# A helical minibinder on the surface of an HNH nuclease domain protein

The surface covered by this binder combines loops with short helical stretches. Two neighbouring isoleucines form a hydrophobic patch, bordered by polar and charged side chains and a pair of glycines. The surface belongs to an HNH nuclease domain-containing protein from Actinomycetes, and a 66-residue minibinder lies against it with two helices. Every structure and binding outcome here is a prediction drawn from a modelled interface, not a measurement.

Target sequence: MNNPRRLNSARRNKLRARVLATYTHCHLCGKPVDKSLAGTVLPGAPEVDEIIPVSRGGNPYAFENCQLAHRACNRLKSNHTTAWARARLAQQPPELGAGRVNETSMW

Starting binder: MEQLEKAISKVVEAIRSLEEAQEILREDGSDEAEIIIGILSFAKGLLIKIYQLLDEQIAKEEARNQ

A model of the two together, with the target as the first chain:
């Protein structure tokens, strides 16, 4: 008998894998997402952004309710609209760490 | 304003109804059911776009109120 909590975890992992497999760029800033950063707290790490939040009845397990974003971009959006976040990031691109900094100076 | 919020509520309700249909079809498990589940997912995607437009309209109207 499946534990409801365990089943939900598996469904979220499957959904995340599908989102990461389907999209290559952050839908907020338009720049590529380094999938190798998955599971980290780095600003460039991939996150799933929900279009309709659960608090408004959105389904966190529905692929069509999900988009790919950088962690930093998703945190900048916070409680603002997607349109607001996209406009802001177009003017001030996010700091994503090594991929944002001069690559020849990486250590 | 109140009518836009009512419209959003109905759109979200419609999405939930399609998800219930998908759950019923998943219990069937046939190849035919899987195809229909996919079509329902496309329909949900259209409703989510409608949600986004309504939500943005509400935000614009709230910003205009002074």
């Amino acid at each position: 008998m499946n534990n409801p909590r365990r089943l939900n975890s598996a469904r979220r992992n499957k959904l995340r894998a599908r989102v990461l497999a389907t999209y290559t760029h952050c839908h907020l800033c338009g720049k590529p997402v380094d999938k190798s950063l998955a599971g980290t707290v780095l600003p460039g790490a991939p996150e799933v952004d929900e279009i309709i939040p659960v608090s408004r009845g959105g389904n966190p397990y529905a692929f069509e309710n999900c988009q790919l974003a950088h962690r930093a971009c998703n945190r900048l959006k916070s409680n603002h609209t997607t349109a607001w976040a996209r406009a802001r990031l177009a003017q001030q691109p996010p700091e994503l760490g090594a991929g944002r900094v001069n690559e020849t100076s990486m250590w | 304003m109140e009518q836009l919020e009512k419209a959003i509520s109905k759109v979200v309700e419609a999405i939930r109804s399609l998800e219930e249909a998908q759950e019923i079809l998943r219990e069937d498990g046939s190849d035919e059911a899987e195809i229909i589940i996919g079509i329902l997912s496309f329909a949900k995607g259209l409703l989510i776009k409608i949600y986004q437009l309504l939500d943005e309209q509400i935000a614009k109207e709230e910003a205009r109120n002074q």

The binder's first helix meets target Arg56, Gly57 and Asn59. Its second helix covers target Ile51, Ile52, Glu64 and Asn65, also engages Arg56, and reaches Thr81 and Ala83. Each variant is made from, and compared with, the working design, meaning the best design so far.

## The binder's second helix beside target Ala83 and Ile51

With binder Glu56 to Ser, the modelled interface is essentially unchanged. The glutamate rests against target Thr81 and Ala83, whereas the shorter serine only grazes Ala83. This suggests that the glutamate's packing contributes little. The starting binder remains the working design.

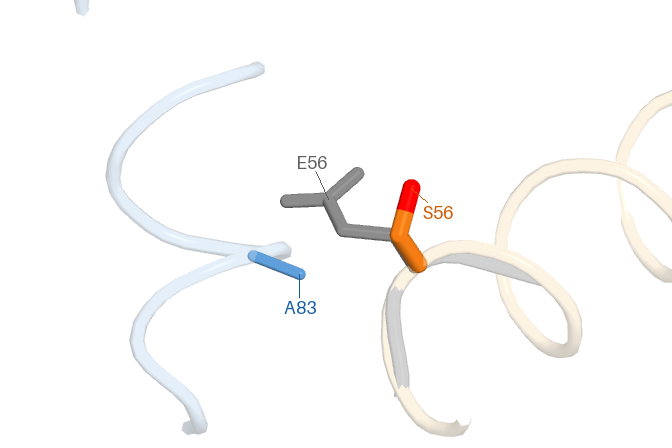
Binder Glu56 to Ser near target Ala83, with the old side chain in gray, the new one in orange and the target residue in blue. These views use one predicted model apiece and draw its polar contacts as dashes; the description keeps to bonds found in a majority of the models.

Combining binder Glu5 to Gln, Ile48 to Phe and Glu56 to Tyr makes the modelled interface deteriorate. Neutral Gln5 cannot keep the salt bridge to target Arg56, and Tyr56 holds target Ala83 but loses Thr81. Phe48 retains the isoleucine's contacts with target Ile51, Glu64 and Asn65 and adds Ile52. This variant cannot show which swap is responsible, and none is kept.

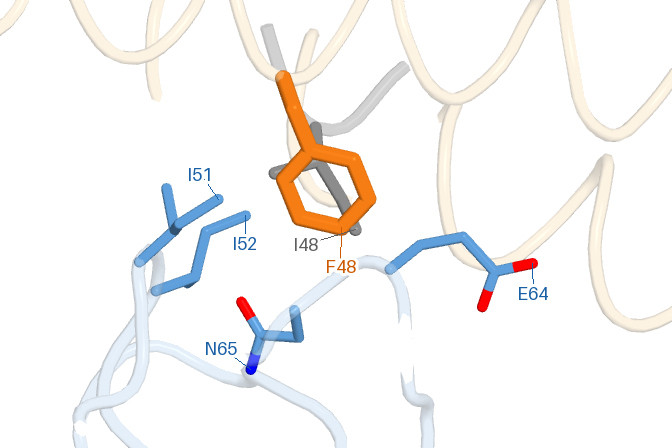
Binder Ile48 to Phe among target Ile51, Ile52, Glu64 and Asn65.

## Polar contacts with target Asn59, Glu64 and Arg56

On swapping binder Glu19 to Leu, the modelled interface deteriorates sharply. From the first helix, the glutamate lies against target Asn59 and forms a hydrogen bond with it. A leucine side chain cannot make that bond, a plausible reason why the variant has no reliable placement on the target.

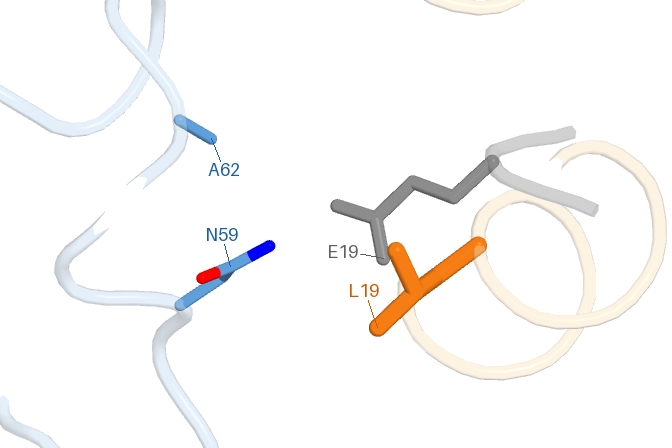
Binder Glu19 to Leu beside target Asn59 and Ala62.

Binder Lys44 to Trp, in the second helix, also brings a large deterioration. The lysine runs alongside target Glu64 and forms a salt bridge with it. Tryptophan replaces this flexible, charged chain with a bulky, neutral ring system. The resulting pose is uncertain, so the effects of size and charge cannot be separated here.

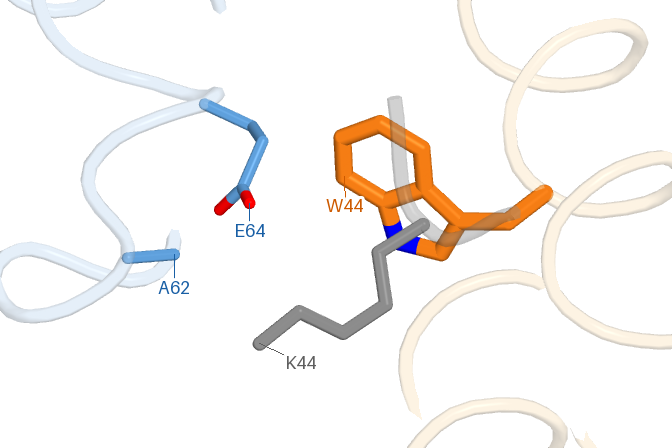
Binder Lys44 to Trp near target Ala62 and Glu64.

When binder Ser41 to Lys, Tyr51 to Leu and Gln52 to Ile come together, the modelled interface deteriorates severely. Beforehand, Ser41 skims target Glu64, Gln52 leans on target Ile51, and Tyr51 covers target Ile52 and Arg56, hydrogen bonding to the arginine. Afterwards there is no dependable bound arrangement. Loss of the aromatic ring may matter, but any of the three swaps could contribute.

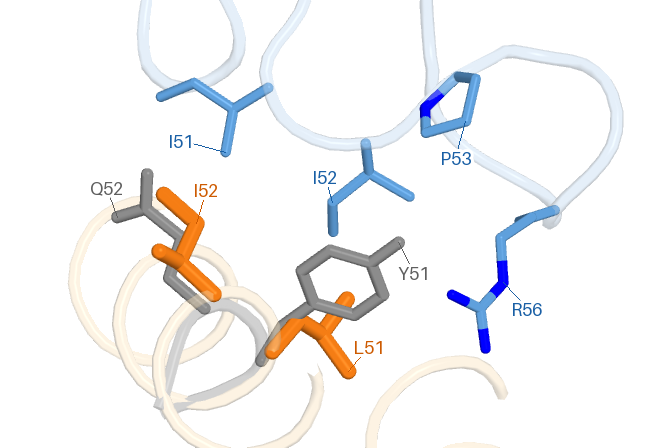
Binder Tyr51 to Leu and Gln52 to Ile, overlaid on the earlier pose with target Ile51, Ile52, Pro53 and Arg56.

Binder Ile8 to Leu leaves the modelled interface about level. Both isomers sit on the first helix at the margin of target Arg56. The salt bridge from binder Glu5 to that arginine disappears without evident cost, suggesting that it is dispensable. The swap is not adopted.

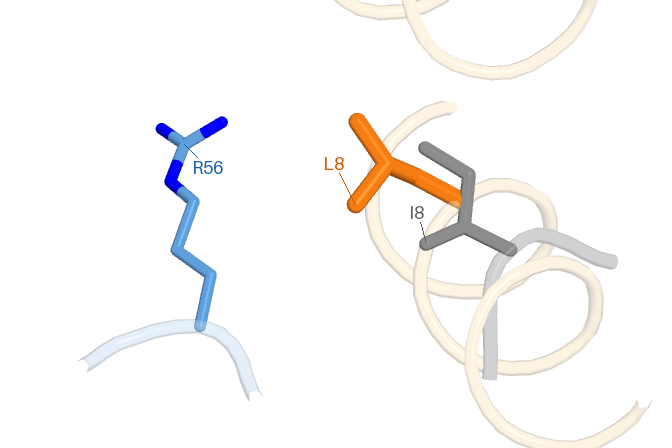
Binder Ile8 to Leu next to target Arg56.

With binder Ile8 to Met, Tyr51 to Phe and Gln52 to Val, the modelled interface holds steady. Met8 is still marginal to target Arg56, and Val52 only brushes target Ile51 and Arg86. Phe51 loses the tyrosine's hydrogen bond but stays against target Ile52 and Arg56, hinting that the ring matters more than the hydroxyl. Binder Asp55 trades its salt bridge with Arg56 for a hydrogen bond to the backbone of target Ala83. The working design stays the same.

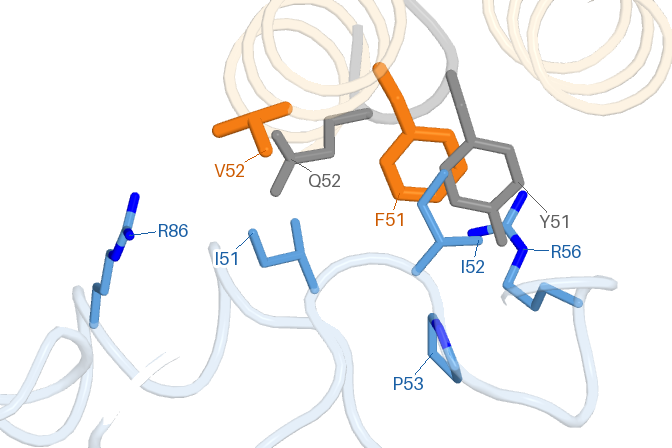
Binder Tyr51 to Phe and Gln52 to Val with target Ile51, Ile52, Pro53, Arg56 and Arg86.

After binder Glu19 to Ala, the modelled interface deteriorates. A methyl group cannot reproduce the glutamate's hydrogen bond to target Asn59, and the binder's position becomes uncertain. Since both a small and a larger nonpolar residue fare poorly, this site probably calls for a polar partner.

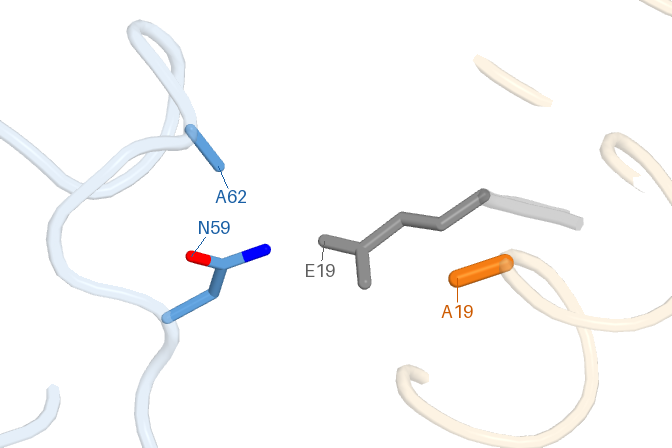
Binder Glu19 to Ala beside target Asn59 and Ala62.

Binder Lys44 to Ile makes little difference to the modelled interface. The salt bridge with target Glu64 is gone, and isoleucine scarcely reaches that residue. Positive charge thus seems optional here, which makes bulk or shape the likelier trouble with tryptophan. The working design keeps its lysine.

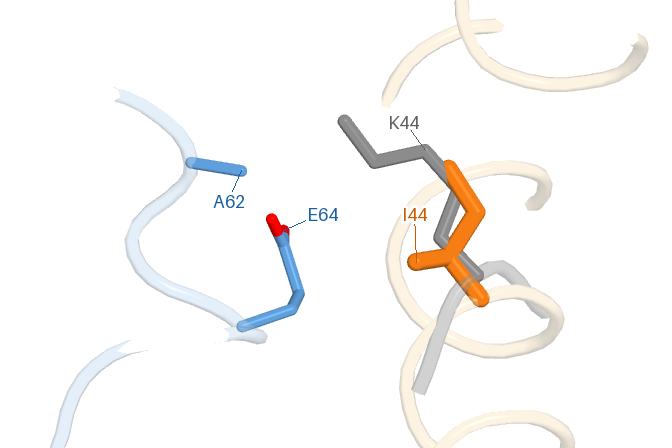
Binder Lys44 to Ile near target Ala62 and Glu64.

## The Ala83 and Trp84 edge and the target's isoleucine patch

A variant carries binder Ile15 to Thr, Glu56 to Met and Ala59 to Val, and the modelled interface improves. Where Ala59 hardly reaches target Thr81, Val59 settles against target Ala83 and Trp84. Thr15 gives up a faint contact with target Ile52, Met56 only grazes Ala83 in place of the glutamate's fuller packing, and binder Ser41 gains a hydrogen bond to target Glu64. The valine's added hydrophobic contact is an attractive explanation, although its effect is not isolated. All three swaps enter the working design.

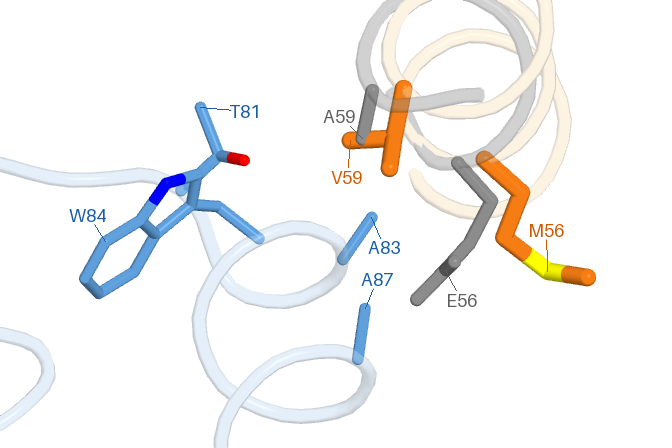
Binder Glu56 to Met and Ala59 to Val with target Thr81, Ala83, Trp84 and Ala87.

With binder Val12 to Trp, Ile48 to Thr and Val59 to Ile, the modelled interface deteriorates greatly. In the working design, Val12 fits against target Ile52 and Gly57, Ile48 against target Ile51, Glu64 and Asn65, and Val59 against target Ala83 and Trp84. The variant cannot be placed with confidence. Tryptophan may crowd the loop and threonine may cover the hydrophobic patch poorly, but the blame cannot be apportioned.

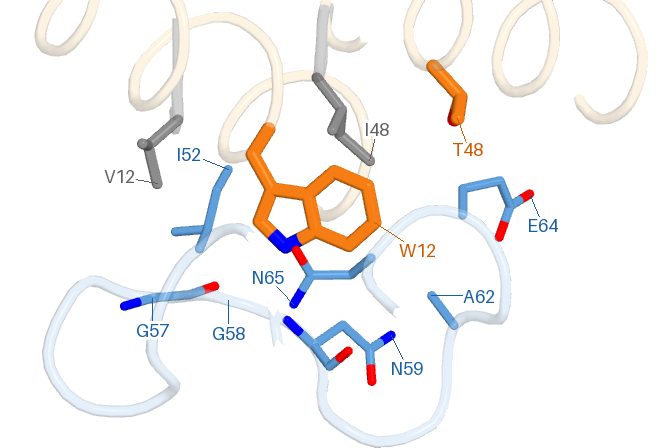
Binder Val12 to Trp and Ile48 to Thr with target Ile52, Gly57, Gly58, Asn59, Ala62, Glu64 and Asn65.

Made alone, binder Ile48 to Phe causes the modelled interface to deteriorate. The ring again adds target Ile52 to the contacts with Ile51, Glu64 and Asn65, while binder Arg16 comes to rest on target Asn59. These gains do not explain the result. Perhaps a flat ring fits this surface less well than a branched aliphatic chain.

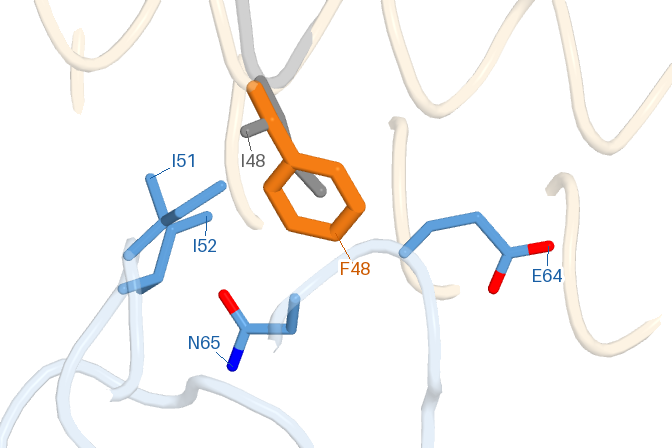
Binder Ile48 to Phe with target Ile51, Ile52, Glu64 and Asn65.

## Along the target loop from Ile51 to Asn59

Reversing a charge with binder Glu5 to Lys leaves the modelled interface much as it is. The salt bridge to target Arg56 is lost, and the lysine finds no lasting partner. Ion pairs exposed to water often contribute little, which may be the case here. Glu5 is retained.

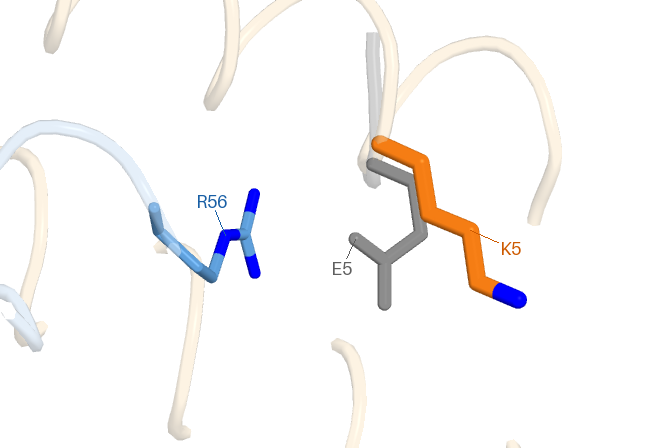
Binder Glu5 to Lys near target Arg56.

With binder Ile8 to Met on its own, the modelled interface improves. Methionine is longer and more flexible than isoleucine, yet both only skim target Arg56, and the hydrogen bond between binder Ser41 and target Glu64 is lost. The contacts offer no explanation for the gain. Met8 joins the working design.

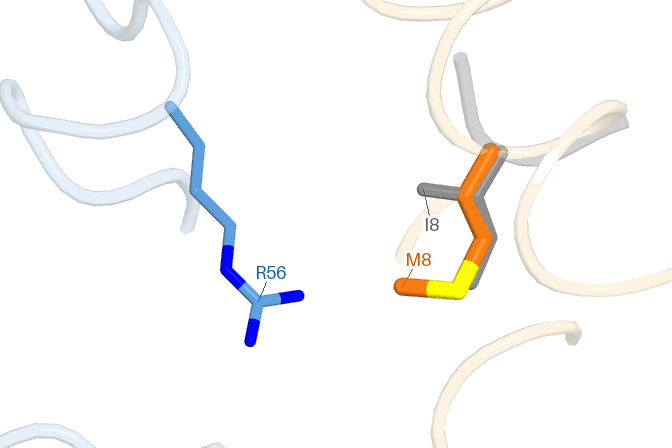
Binder Ile8 to Met next to target Arg56.

Binder Tyr51 to Arg produces a steep deterioration of the modelled interface. In the working design the tyrosine now lies on target Ile51 and Ile52, without its earlier hydrogen bond. With arginine, no trustworthy pose emerges. A positive charge probably suits this hydrophobic patch poorly, especially with target Arg56 nearby.

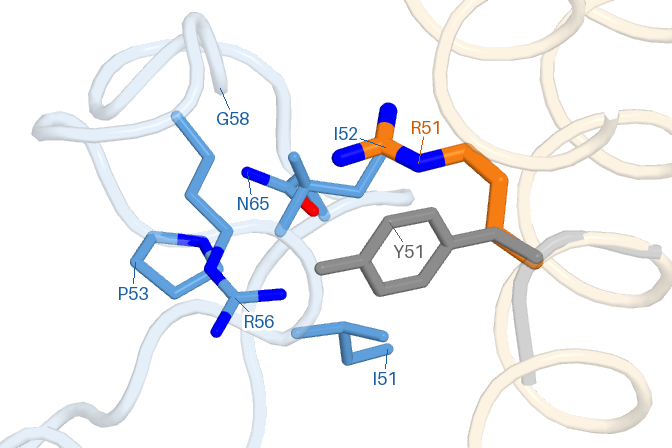
Binder Tyr51 to Arg, overlaid on the earlier pose with target Ile51, Ile52, Pro53, Arg56, Gly58 and Asn65.

Following binder Ile48 to Tyr, the modelled interface deteriorates. Like phenylalanine, tyrosine keeps target Ile51, Glu64 and Asn65 and extends to Ile52. The agreement between the two rings suggests that shape matters more than reach at this position, and Ile48 stays.

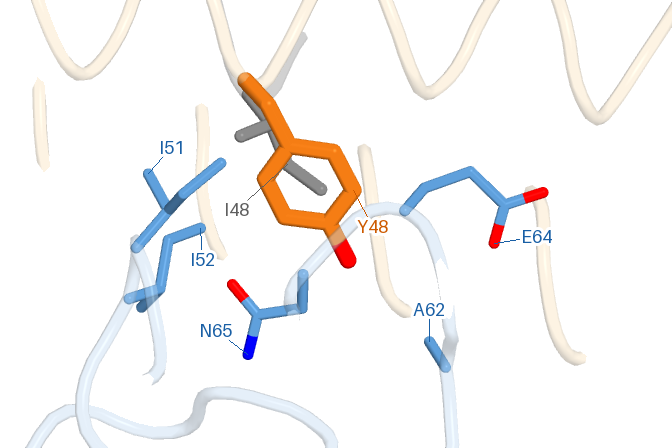
Binder Ile48 to Tyr among target Ile51, Ile52, Ala62, Glu64 and Asn65.

Shortening binder Glu19 to Asp improves the modelled interface. Aspartate preserves both the packing and the hydrogen bond with target Asn59, and binder Ser41 regains its bond to target Glu64. Unlike leucine and alanine, aspartate keeps the carboxylate, and its shorter chain may hold that group in place more readily. The swap is carried forward.

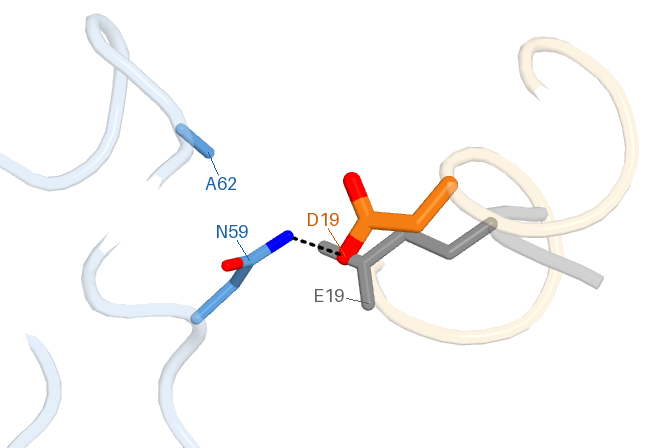
Binder Glu19 to Asp beside target Asn59 and Ala62.

## The interface as a whole

The best design overall carries Ile8 to Met, Ile15 to Thr, Glu19 to Asp, Glu56 to Met and Ala59 to Val. Its modelled interface is greatly improved over the start and is predicted with confidence.

Final binder: MEQLEKAMSKVVEATRSLDEAQEILREDGSDEAEIIIGILSFAKGLLIKIYQLLDMQIVKEEARNQ

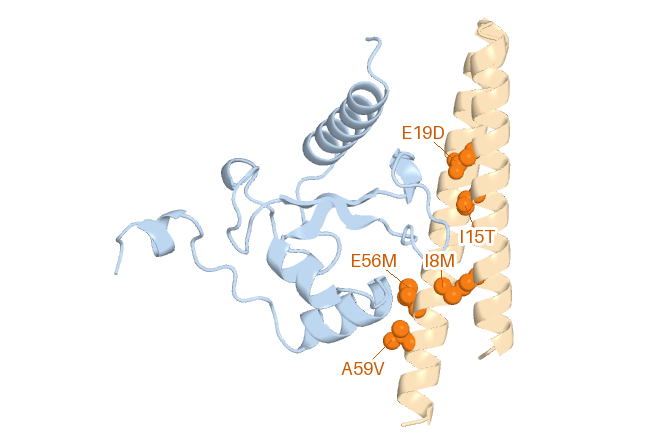
The whole final complex, with the target in pale blue, the binder in pale orange and the side chains that differ from the start as orange spheres.

The predictions favor a binder that covers target Ile51 and Ile52 with a branched aliphatic residue at position 48 and an aromatic ring at 51, while a compact valine at 12 meets target Ile52 and Gly57. Opposite target Asn59 they favor a carboxylate at binder position 19, with aspartate preferred. Methionine is favored at binder position 8, for reasons the contacts leave open.

At the edge, the favored design sets Val59 against target Ala83 and Trp84 and Met56 against Ala83, although these swaps are supported only as a group with Thr15. Binder Asp55 hydrogen bonds to target Thr81 and to the backbone of Thr82 and Ala83. Binder Ser41 and Lys44 engage target Glu64, but the salt bridges from Lys44 and Glu5 each appear dispensable.

On the binder, the predictions argue against aromatic rings at 48, tryptophan at 44, arginine at 51 and nonpolar side chains at 19.